Mutations in a minibinder against RNA 2',3'-cyclic phosphodiesterase

The site on RNA 2',3'-cyclic phosphodiesterase mixes positive charge with exposed aromatic rings. Its arginines and lysines end in charged groups that can pair with carboxylates, but their long stems, like the neighboring phenylalanines and tyrosines, offer surface for nonpolar packing. A binder must accommodate both kinds of chemistry in a small space.

Target sequence: MRVFLAVDIPEEIKAKIRDIQKNFEKERFDIKFVEPENLHITLKFLGEVSEEEIEKVKREVSSVVKDFSVFKIEMKEFGYFGNEKYIRTLWIGIGNEERLIELINKLNKKLDYIRKDKHKPSPHLTIGRVKSGKNREYLLKTIEGLKYVKIGEVYVKEIKLKQSILTPQGPVYRDIETFSLVE

Starting binder sequence: MLEKYNFTDEELIILKGKADHPGQFDEGEYEDLLKKYGLTRDDVYELQYENDKQFDKYFDYVP

Modelled complex:
């Protein structure tokens, strides 16, 4: 099964994200938006993992979180992956990310045997994917207008192991396990 | 236009993944793939825009 580790987004932050998504009206831009139930911050993509190995992954994740205290991050700023000619991914940035980066690095060390990440962590919250260059110049202007947005704070109290299932209607995420950080 | 290159599924995953999630895909592996096919990064972006339906099966491969 295809699995990843993630932080879920609180409902009040999701509501603010939906307001931001409204700046990118479907009829004007060719964007596939992330559905509210799918909003998340990816900690680590593990790829295809057998059911046998899932139990080992759970034990490794538990070993990391059992000594990791809850922490706060800030959802702020707006950006994209790609370039000005070919915008690909629209995302919201993360402030006060030091503890989140530390958590990601600890998970990477324990789970490198599954999938090795060669790049430094760059956590973000994806809100949509651009499917064509429709109204590119206006899209860039809209992105620039949101560059310094401040959305709110998130208390990270747990992380989740999730399964990703691709369907014709888009991805469906299923929670496999929840891991509580230390209060 | 995508048919011209005969990309494997693994190669399509890398091309789309690096475009959508640059931090989750190895830079050297991506550069080797570009060199193999004589492509620039902008060529790959253009191919994805022109062939969006063909790349859709890899949509959100990395969550």
């Amino acid at each position: 099964m295809r699995v990843f580790l993630a932080v879920d987004i609180p409902e009040e932050i999701k509501a603010k994200i939906r307001d931001i998504q409204k700046n990118f009206e479907k009829e004007r831009f060719d964007i596939k938006f992330v559905e509210p139930e799918n909003l998340h911050i990816t900690l680590k993509f593990l790829g295809e993992v057998s059911e046998e190995e899932i139990e080992k992954v759970k034990r490794e994740v538990s070993s990391v979180v059992k000594d990791f205290s809850v922490f706060k991050i800030e959802m702020k700023e707006f950006g994209y992956f790609g370039n000005e000619k070919y915008i690909r991914t629209l995302w919201i940035g993360i402030g006060n990310e030091e503890r989140l980066i530390e958590l990601i690095n600890k998970l990477n060390k324990k789970l490198d045997y599954i999938r090795k990440d060669k790049h430094k962590p760059s956590p973000h919250l994806t809100i949509g994917r651009v499917k064509s260059g429709k109204n590119r110049e206006y899209l860039l202007k809209t992105i620039e207008g949101l560059k310094y947005v401040k959305i709110g704070e998130v208390y990270v109290k747990e992380i989740k192991l999730k399964q990703s299932i691709l369907t014709p209607q888009g991805p469906v995420y299923r929670d496999i396990e929840t891991f509580s950080l230390v209060e | 236009m995508l048919e011209k290159y005969n990309f494997t599924d693994e190669e399509l995953i890398i091309l789309k993944g690096k475009a959508d999630h640059p931090g989750q895909f190895d830079e050297g592996e991506y550069e080797d793939l570009l060199k193999k096919y004589g492509l620039t990064r902008d060529d790959v972006y253009e191919l994805q825009y022109e062939n969006d339906k063909q790349f859709d099966k890899y949509f959100d491969y990395v969550p």

The starting binder has 63 residues. The end of its first helix and the following loop lie near the target's Phe81, Arg88 and Lys118, its third helix runs along Tyr86, Arg88 and Lys131, and its C-terminal tail reaches Phe4, Phe45 and Tyr173. All structures and binding changes described here come from computational prediction, not measurement. Each step mutates the running best and is compared with it.

Step 1. Mutating glycine 23 to serine is predicted to be harmless, with no clear gain. Gly23, in the loop after the first helix, only grazes the target's His119, whereas serine forms a backbone hydrogen bond to it. That bond does not use the new hydroxyl and brings no evident advantage. The starting design remains the running best.

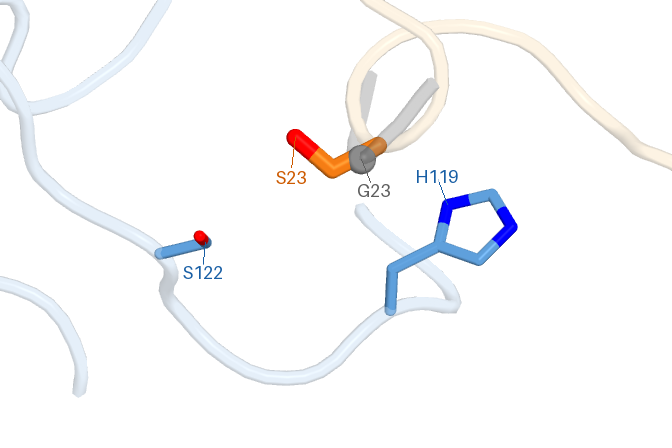
Glycine 23 to serine near the target's His119 and Ser122, with the old side chain in gray, the new one in orange and target residues in blue. The close-ups each come from a single predicted structure, whose polar contacts are dashed; the text counts only contacts that most of the models share.

Step 2. With aspartate 60 to glutamate, predicted binding is essentially unchanged. In the tail, Asp60 forms a salt bridge with the target's Arg129, packs on Pro171 and hydrogen bonds to Tyr173. The longer glutamate gives up these contacts and only brushes Arg2 and Leu166, while the binder's Tyr45 gains packing on the target's Gly82. The aspartate's contacts therefore seem dispensable, although Asp60 is kept.

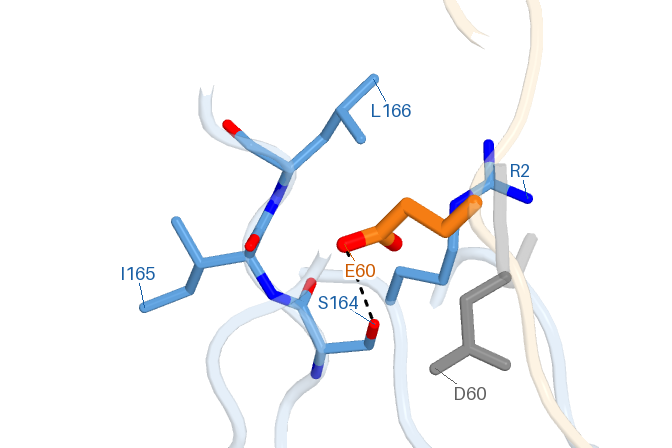
Aspartate 60 to glutamate, with the old binder laid onto the new pose, near the target's Arg2, Ser164, Ile165 and Leu166.

Step 3. Phenylalanine 59 to methionine is computed to be favorable. Phe59, also in the tail, rests on the target's Lys32, Arg129 and Pro171. Methionine retains the first two contacts, and the binder's Asp60 gains packing on Arg129. A flexible nonpolar chain may fit against these long basic side chains more easily than a rigid ring does. Met59 is carried forward.

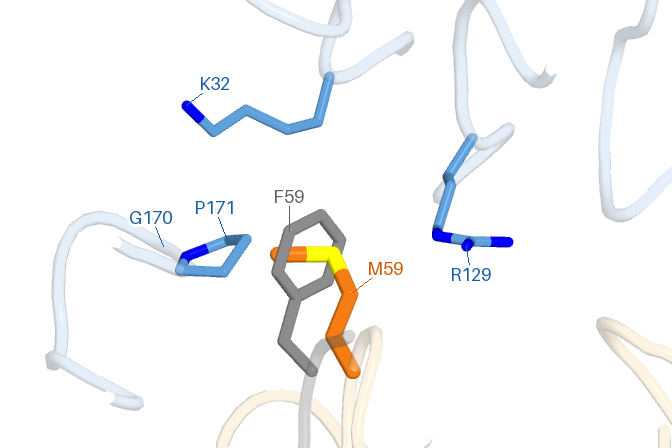
Phenylalanine 59 to methionine beside the target's Lys32, Arg129, Gly170 and Pro171.

Step 4. On changing glutamine 48 to leucine, the modelled interaction gets stronger. Gln48, in the third helix, both hydrogen bonds to the target's Arg88 and packs on it; leucine keeps only the packing. In the tail, Asp60 hydrogen bonds to the target's Tyr173, while Met59 and Asp60 stop packing on Arg129. Compact nonpolar cover for Arg88 may be worth more than an amide hydrogen bond, and leucine also suits a helix. Leu48 joins Met59 in the running best.

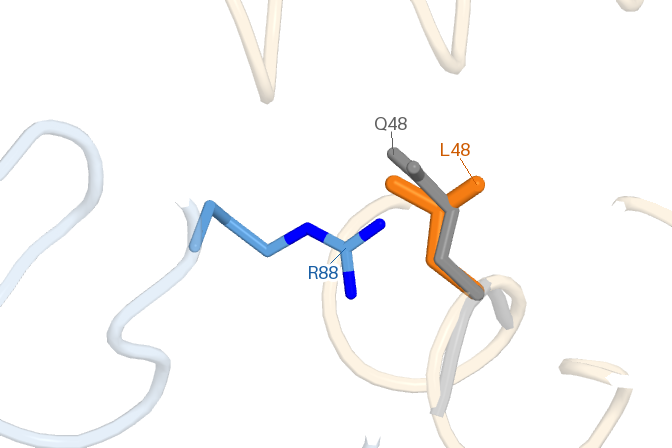
Glutamine 48 to leucine against the target's Arg88.

Step 5. For aspartate 52 to tyrosine, the predicted effect is negative. Asp52, one helical turn beyond Leu48, packs on the target's Lys131 and forms a salt bridge with it. Tyrosine preserves the packing but has no charge to offer the lysine, which probably explains the decline. A new backbone hydrogen bond from the binder's Val62 to the target's Arg129 does not compensate, and Asp52 stays.

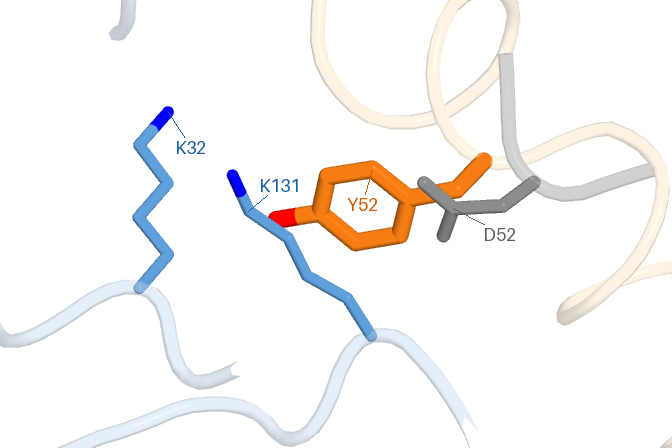
Aspartate 52 to tyrosine near the target's Lys32 and Lys131.

Step 6. Alanine 19 to leucine is predicted to be very harmful. Both residues, at this position in the first helix, make only marginal contact with the target's Phe81, Gly82 and Arg88. Elsewhere, the binder's Asp42 and Tyr45 lose contact with the target's Asn83. The contacts at position 19 do not explain so large an effect, though extra bulk might disturb the seating of the helices. Ala19 is retained.

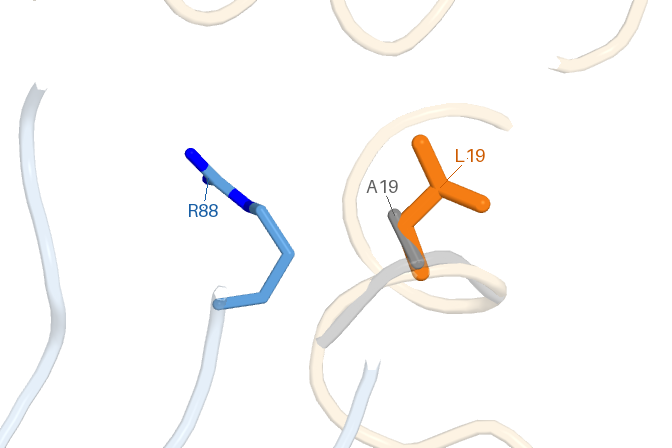
Alanine 19 to leucine near the target's Arg88.

Step 7. After tyrosine 45 to glutamate, predicted binding is much weaker. From the third helix, Tyr45 spreads over the target's Gly82, Asn83, Tyr86 and Arg88, whereas glutamate reaches only Tyr86. The binder's Asp42 and Glu46 also lose interactions with this loop, despite some new contacts in the tail. Negative charge near Arg88 appears to be a poor replacement for a broad aromatic surface, and the mutation is discarded.

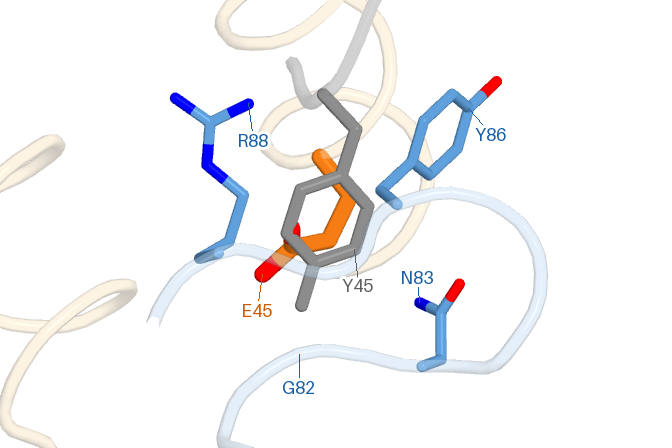
Tyrosine 45 to glutamate beside the target's Gly82, Asn83, Tyr86 and Arg88.

Step 8. Alanine 19 to glutamine is computed to be unfavorable. Like alanine, glutamine scarcely meets the target's Phe81, Gly82 and Arg88, and the binder's contacts with Asn83 are lost again. The penalty is smaller than with leucine. That both a polar and a nonpolar replacement fare worse suggests a limit on size, so alanine stays.

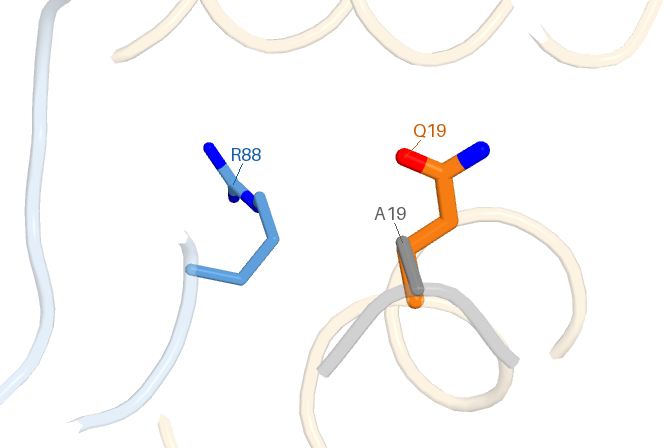
Alanine 19 to glutamine near the target's Arg88.

Step 9. The predicted effect of aspartate 20 to asparagine is negative. Asp20, at the end of the first helix, forms a salt bridge with the target's Arg88 and a backbone hydrogen bond with Thr89. Asparagine keeps the backbone bond but offers Arg88 only a neutral hydrogen bond. Because the two side chains are nearly the same shape, the missing charge is the likely cause. Asp20 is kept.

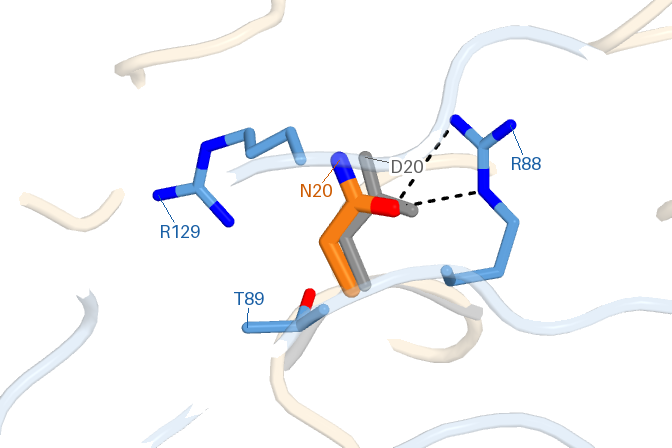
Aspartate 20 to asparagine among the target's Arg88, Thr89 and Arg129.

Step 10. With tyrosine 45 to histidine, the modelled interaction gets much weaker. The smaller ring still packs on the target's Tyr86 and Arg88 but misses Gly82 and Asn83. Taken with the glutamate result, this suggests that the position needs the reach and area of tyrosine, and that simply having a ring is insufficient. The running best is unchanged.

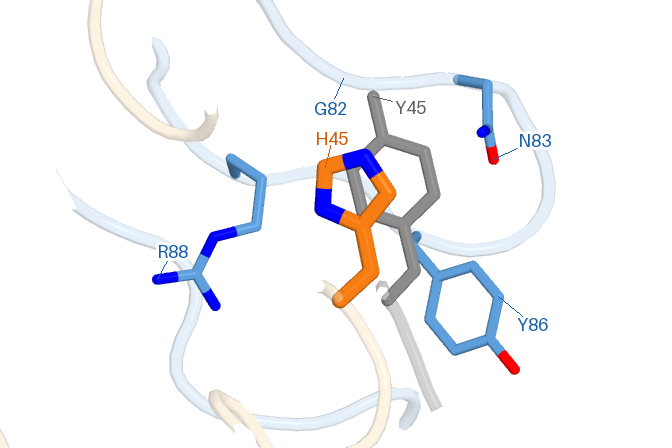
Tyrosine 45 to histidine beside the target's Gly82, Asn83, Tyr86 and Arg88.

Step 11. Aspartate 20 to histidine is computed to be highly unfavorable. Histidine hydrogen bonds to the target's Arg88 and Thr89, keeps the backbone bond and packs on Arg88 and Arg129, but the salt bridge is gone. As with asparagine, neutral contacts apparently cannot replace the carboxylate, and fitting a ring between two arginines may add to the cost. Aspartate remains in place.

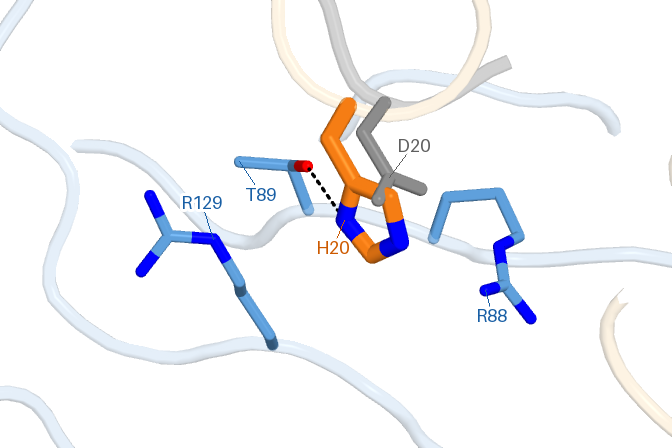
Aspartate 20 to histidine among the target's Arg88, Thr89 and Arg129.

Step 12. Predicted binding is weaker after tyrosine 61 to arginine. In the tail, Tyr61 packs on the target's Phe45 and makes a backbone hydrogen bond to Arg2. Arginine hardly engages either, and the binder's Val62 also leaves Phe45. Lost packing and a positive charge placed near Arg2 plausibly outweigh new hydrogen bonds to the target's His40 and His124 elsewhere. Tyr61 is retained.

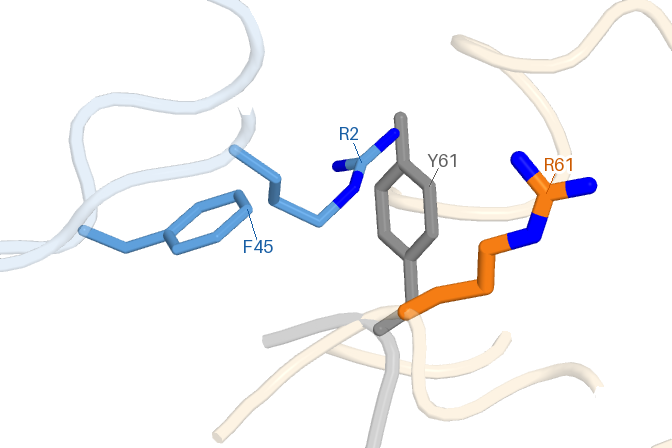
Tyrosine 61 to arginine near the target's Arg2 and Phe45.

Step 13. Aspartate 26 to tryptophan is predicted to be harmful. Either residue at this loop position packs on the target's Lys118, so the large indole gains no new partner, and the binder's contacts with Asn83 disappear. The local contacts do not settle the cause, but a small acid may simply suit the lysine better. Asp26 stays.

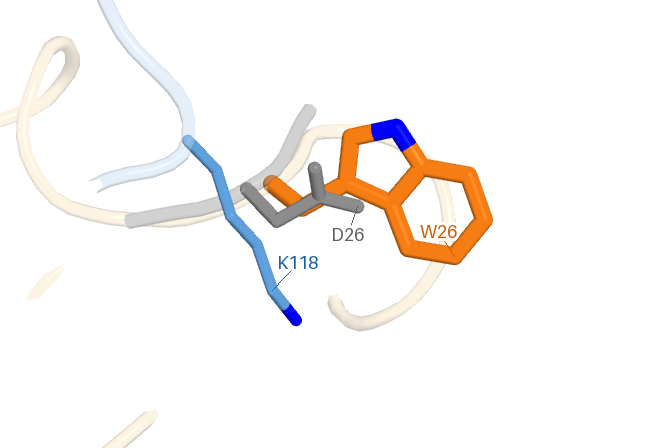
Aspartate 26 to tryptophan against the target's Lys118.

Step 14. For leucine 48 to tyrosine, the predicted effect is strongly negative. Tyrosine packs on the target's Arg88 as leucine does, but its neighbors in the third helix shift: Tyr45 loses packing on the target's Asn83, Tyr49 on Arg88 and Asp52 on Lys131. Gains elsewhere, including a salt bridge from the binder's Asp20 to Arg129, do not make up for this. The ring is probably too bulky here, and Leu48 is kept.

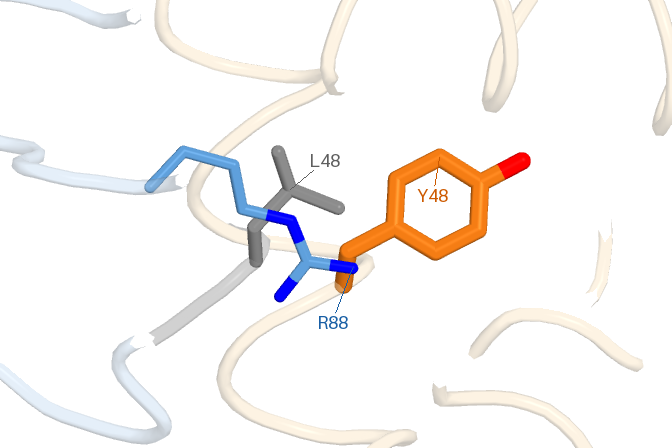
Leucine 48 to tyrosine against the target's Arg88.

Step 15. Changing proline 22 to valine makes predicted binding much weaker. Pro22 packs on the target's Phe81, whereas valine finds no lasting target contact. The adjacent His21 loses its hydrogen bond to the target's Arg129, although the binder's Asp20 and Asp26 gain salt bridges. Proline likely supplies both a nonpolar face for Phe81 and a backbone constraint that shapes the loop. It remains in the running best.

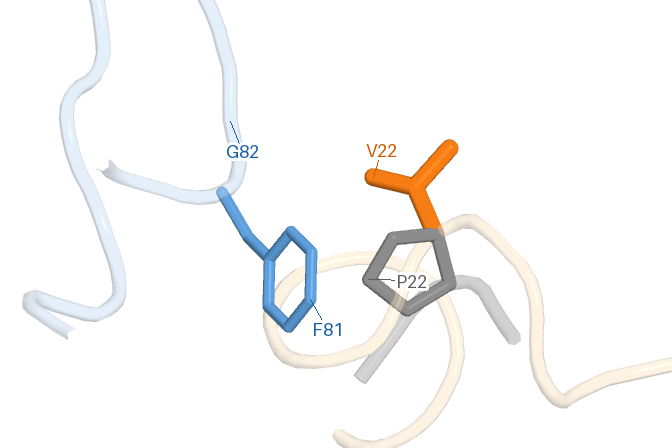
Proline 22 to valine near the target's Phe81 and Gly82.

Step 16. Histidine 21 to glutamine is predicted to be helpful. His21, in the same loop, hydrogen bonds to the target's Arg129, while glutamine only skims Phe81 and Arg129. The binder also loses its contacts with Asn83 and the bond from Asp60 to Tyr173, so the contacts do not account for the gain. Their loss here also cautions against blaming them for earlier declines. Gln21 is carried forward with Leu48 and Met59.

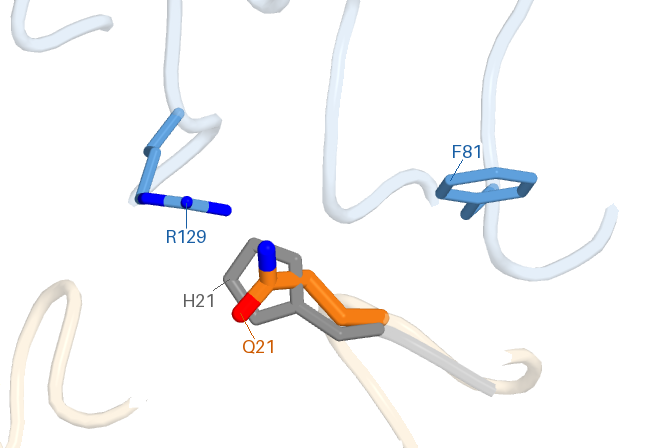
Histidine 21 to glutamine near the target's Phe81 and Arg129.

Step 17. Aspartate 52 to tyrosine, now made with Gln21 present, is again computed to be unfavorable. Tyrosine packs on the target's Lys131 but forfeits the salt bridge, and no other contacts change. The agreement between two backgrounds supports the inference that charge matters at this position. Asp52 is retained.

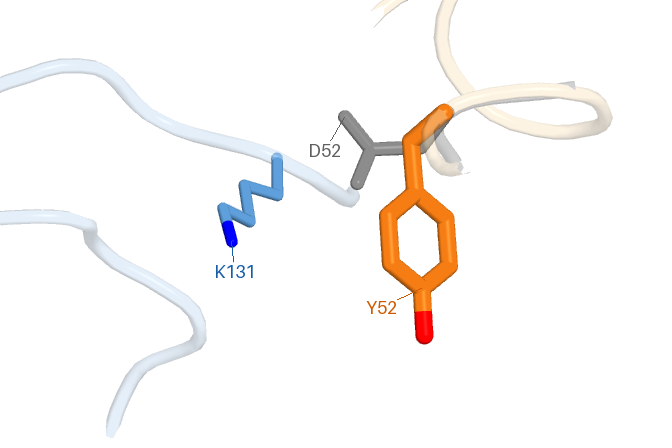
Aspartate 52 to tyrosine against the target's Lys131.

The best design overall comes from step 16 and combines histidine 21 to glutamine, glutamine 48 to leucine and phenylalanine 59 to methionine. Its predicted binding is much stronger than that of the starting design, and its interface is modelled with confidence.

Final binder sequence: MLEKYNFTDEELIILKGKADQPGQFDEGEYEDLLKKYGLTRDDVYELLYENDKQFDKYMDYVP

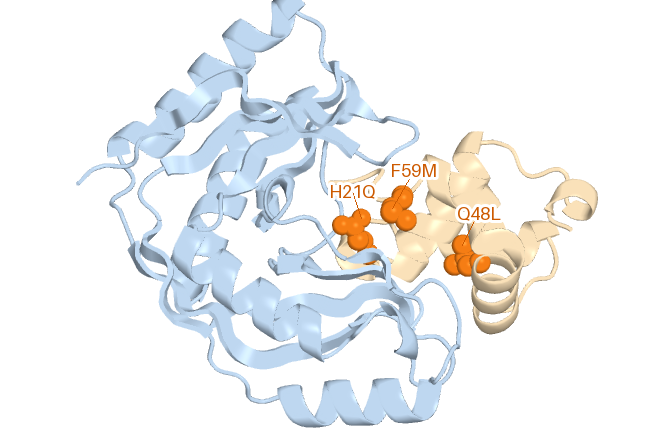
The whole final complex, with the target in pale blue, the binder in pale orange and the side chains that differ from the start as orange spheres.

For this target, the predictions favor precisely placed acids surrounded by well-fitted packing. On the binder, position 20 should carry a carboxylate for the target's Arg88, and position 52 one for Lys131. Position 45 favors a broad tyrosine ring over the target's Gly82, Tyr86 and Arg88, and position 48 a medium-sized aliphatic side chain against Arg88. The first loop favors proline at 22 against the target's Phe81, and glutamine over histidine at 21. In the tail, flexible methionine at 59 suits the target's Lys32 and Arg129, and tyrosine is preferred at 61. The binder's Glu46, Tyr49, Asp56, Val62 and Pro63 also contribute modelled contacts, but are untested, while positions 23 and 60 tolerate the conservative changes tried.

The predictions argue against enlarging the binder's Ala19, neutralizing Asp20 or Asp52, shrinking Tyr45, replacing Pro22, placing a bulky ring at 26 or 48, and bringing positive charge to 61. Additional contacts alone are a poor guide: side chains of suitable size and charge appear to matter more.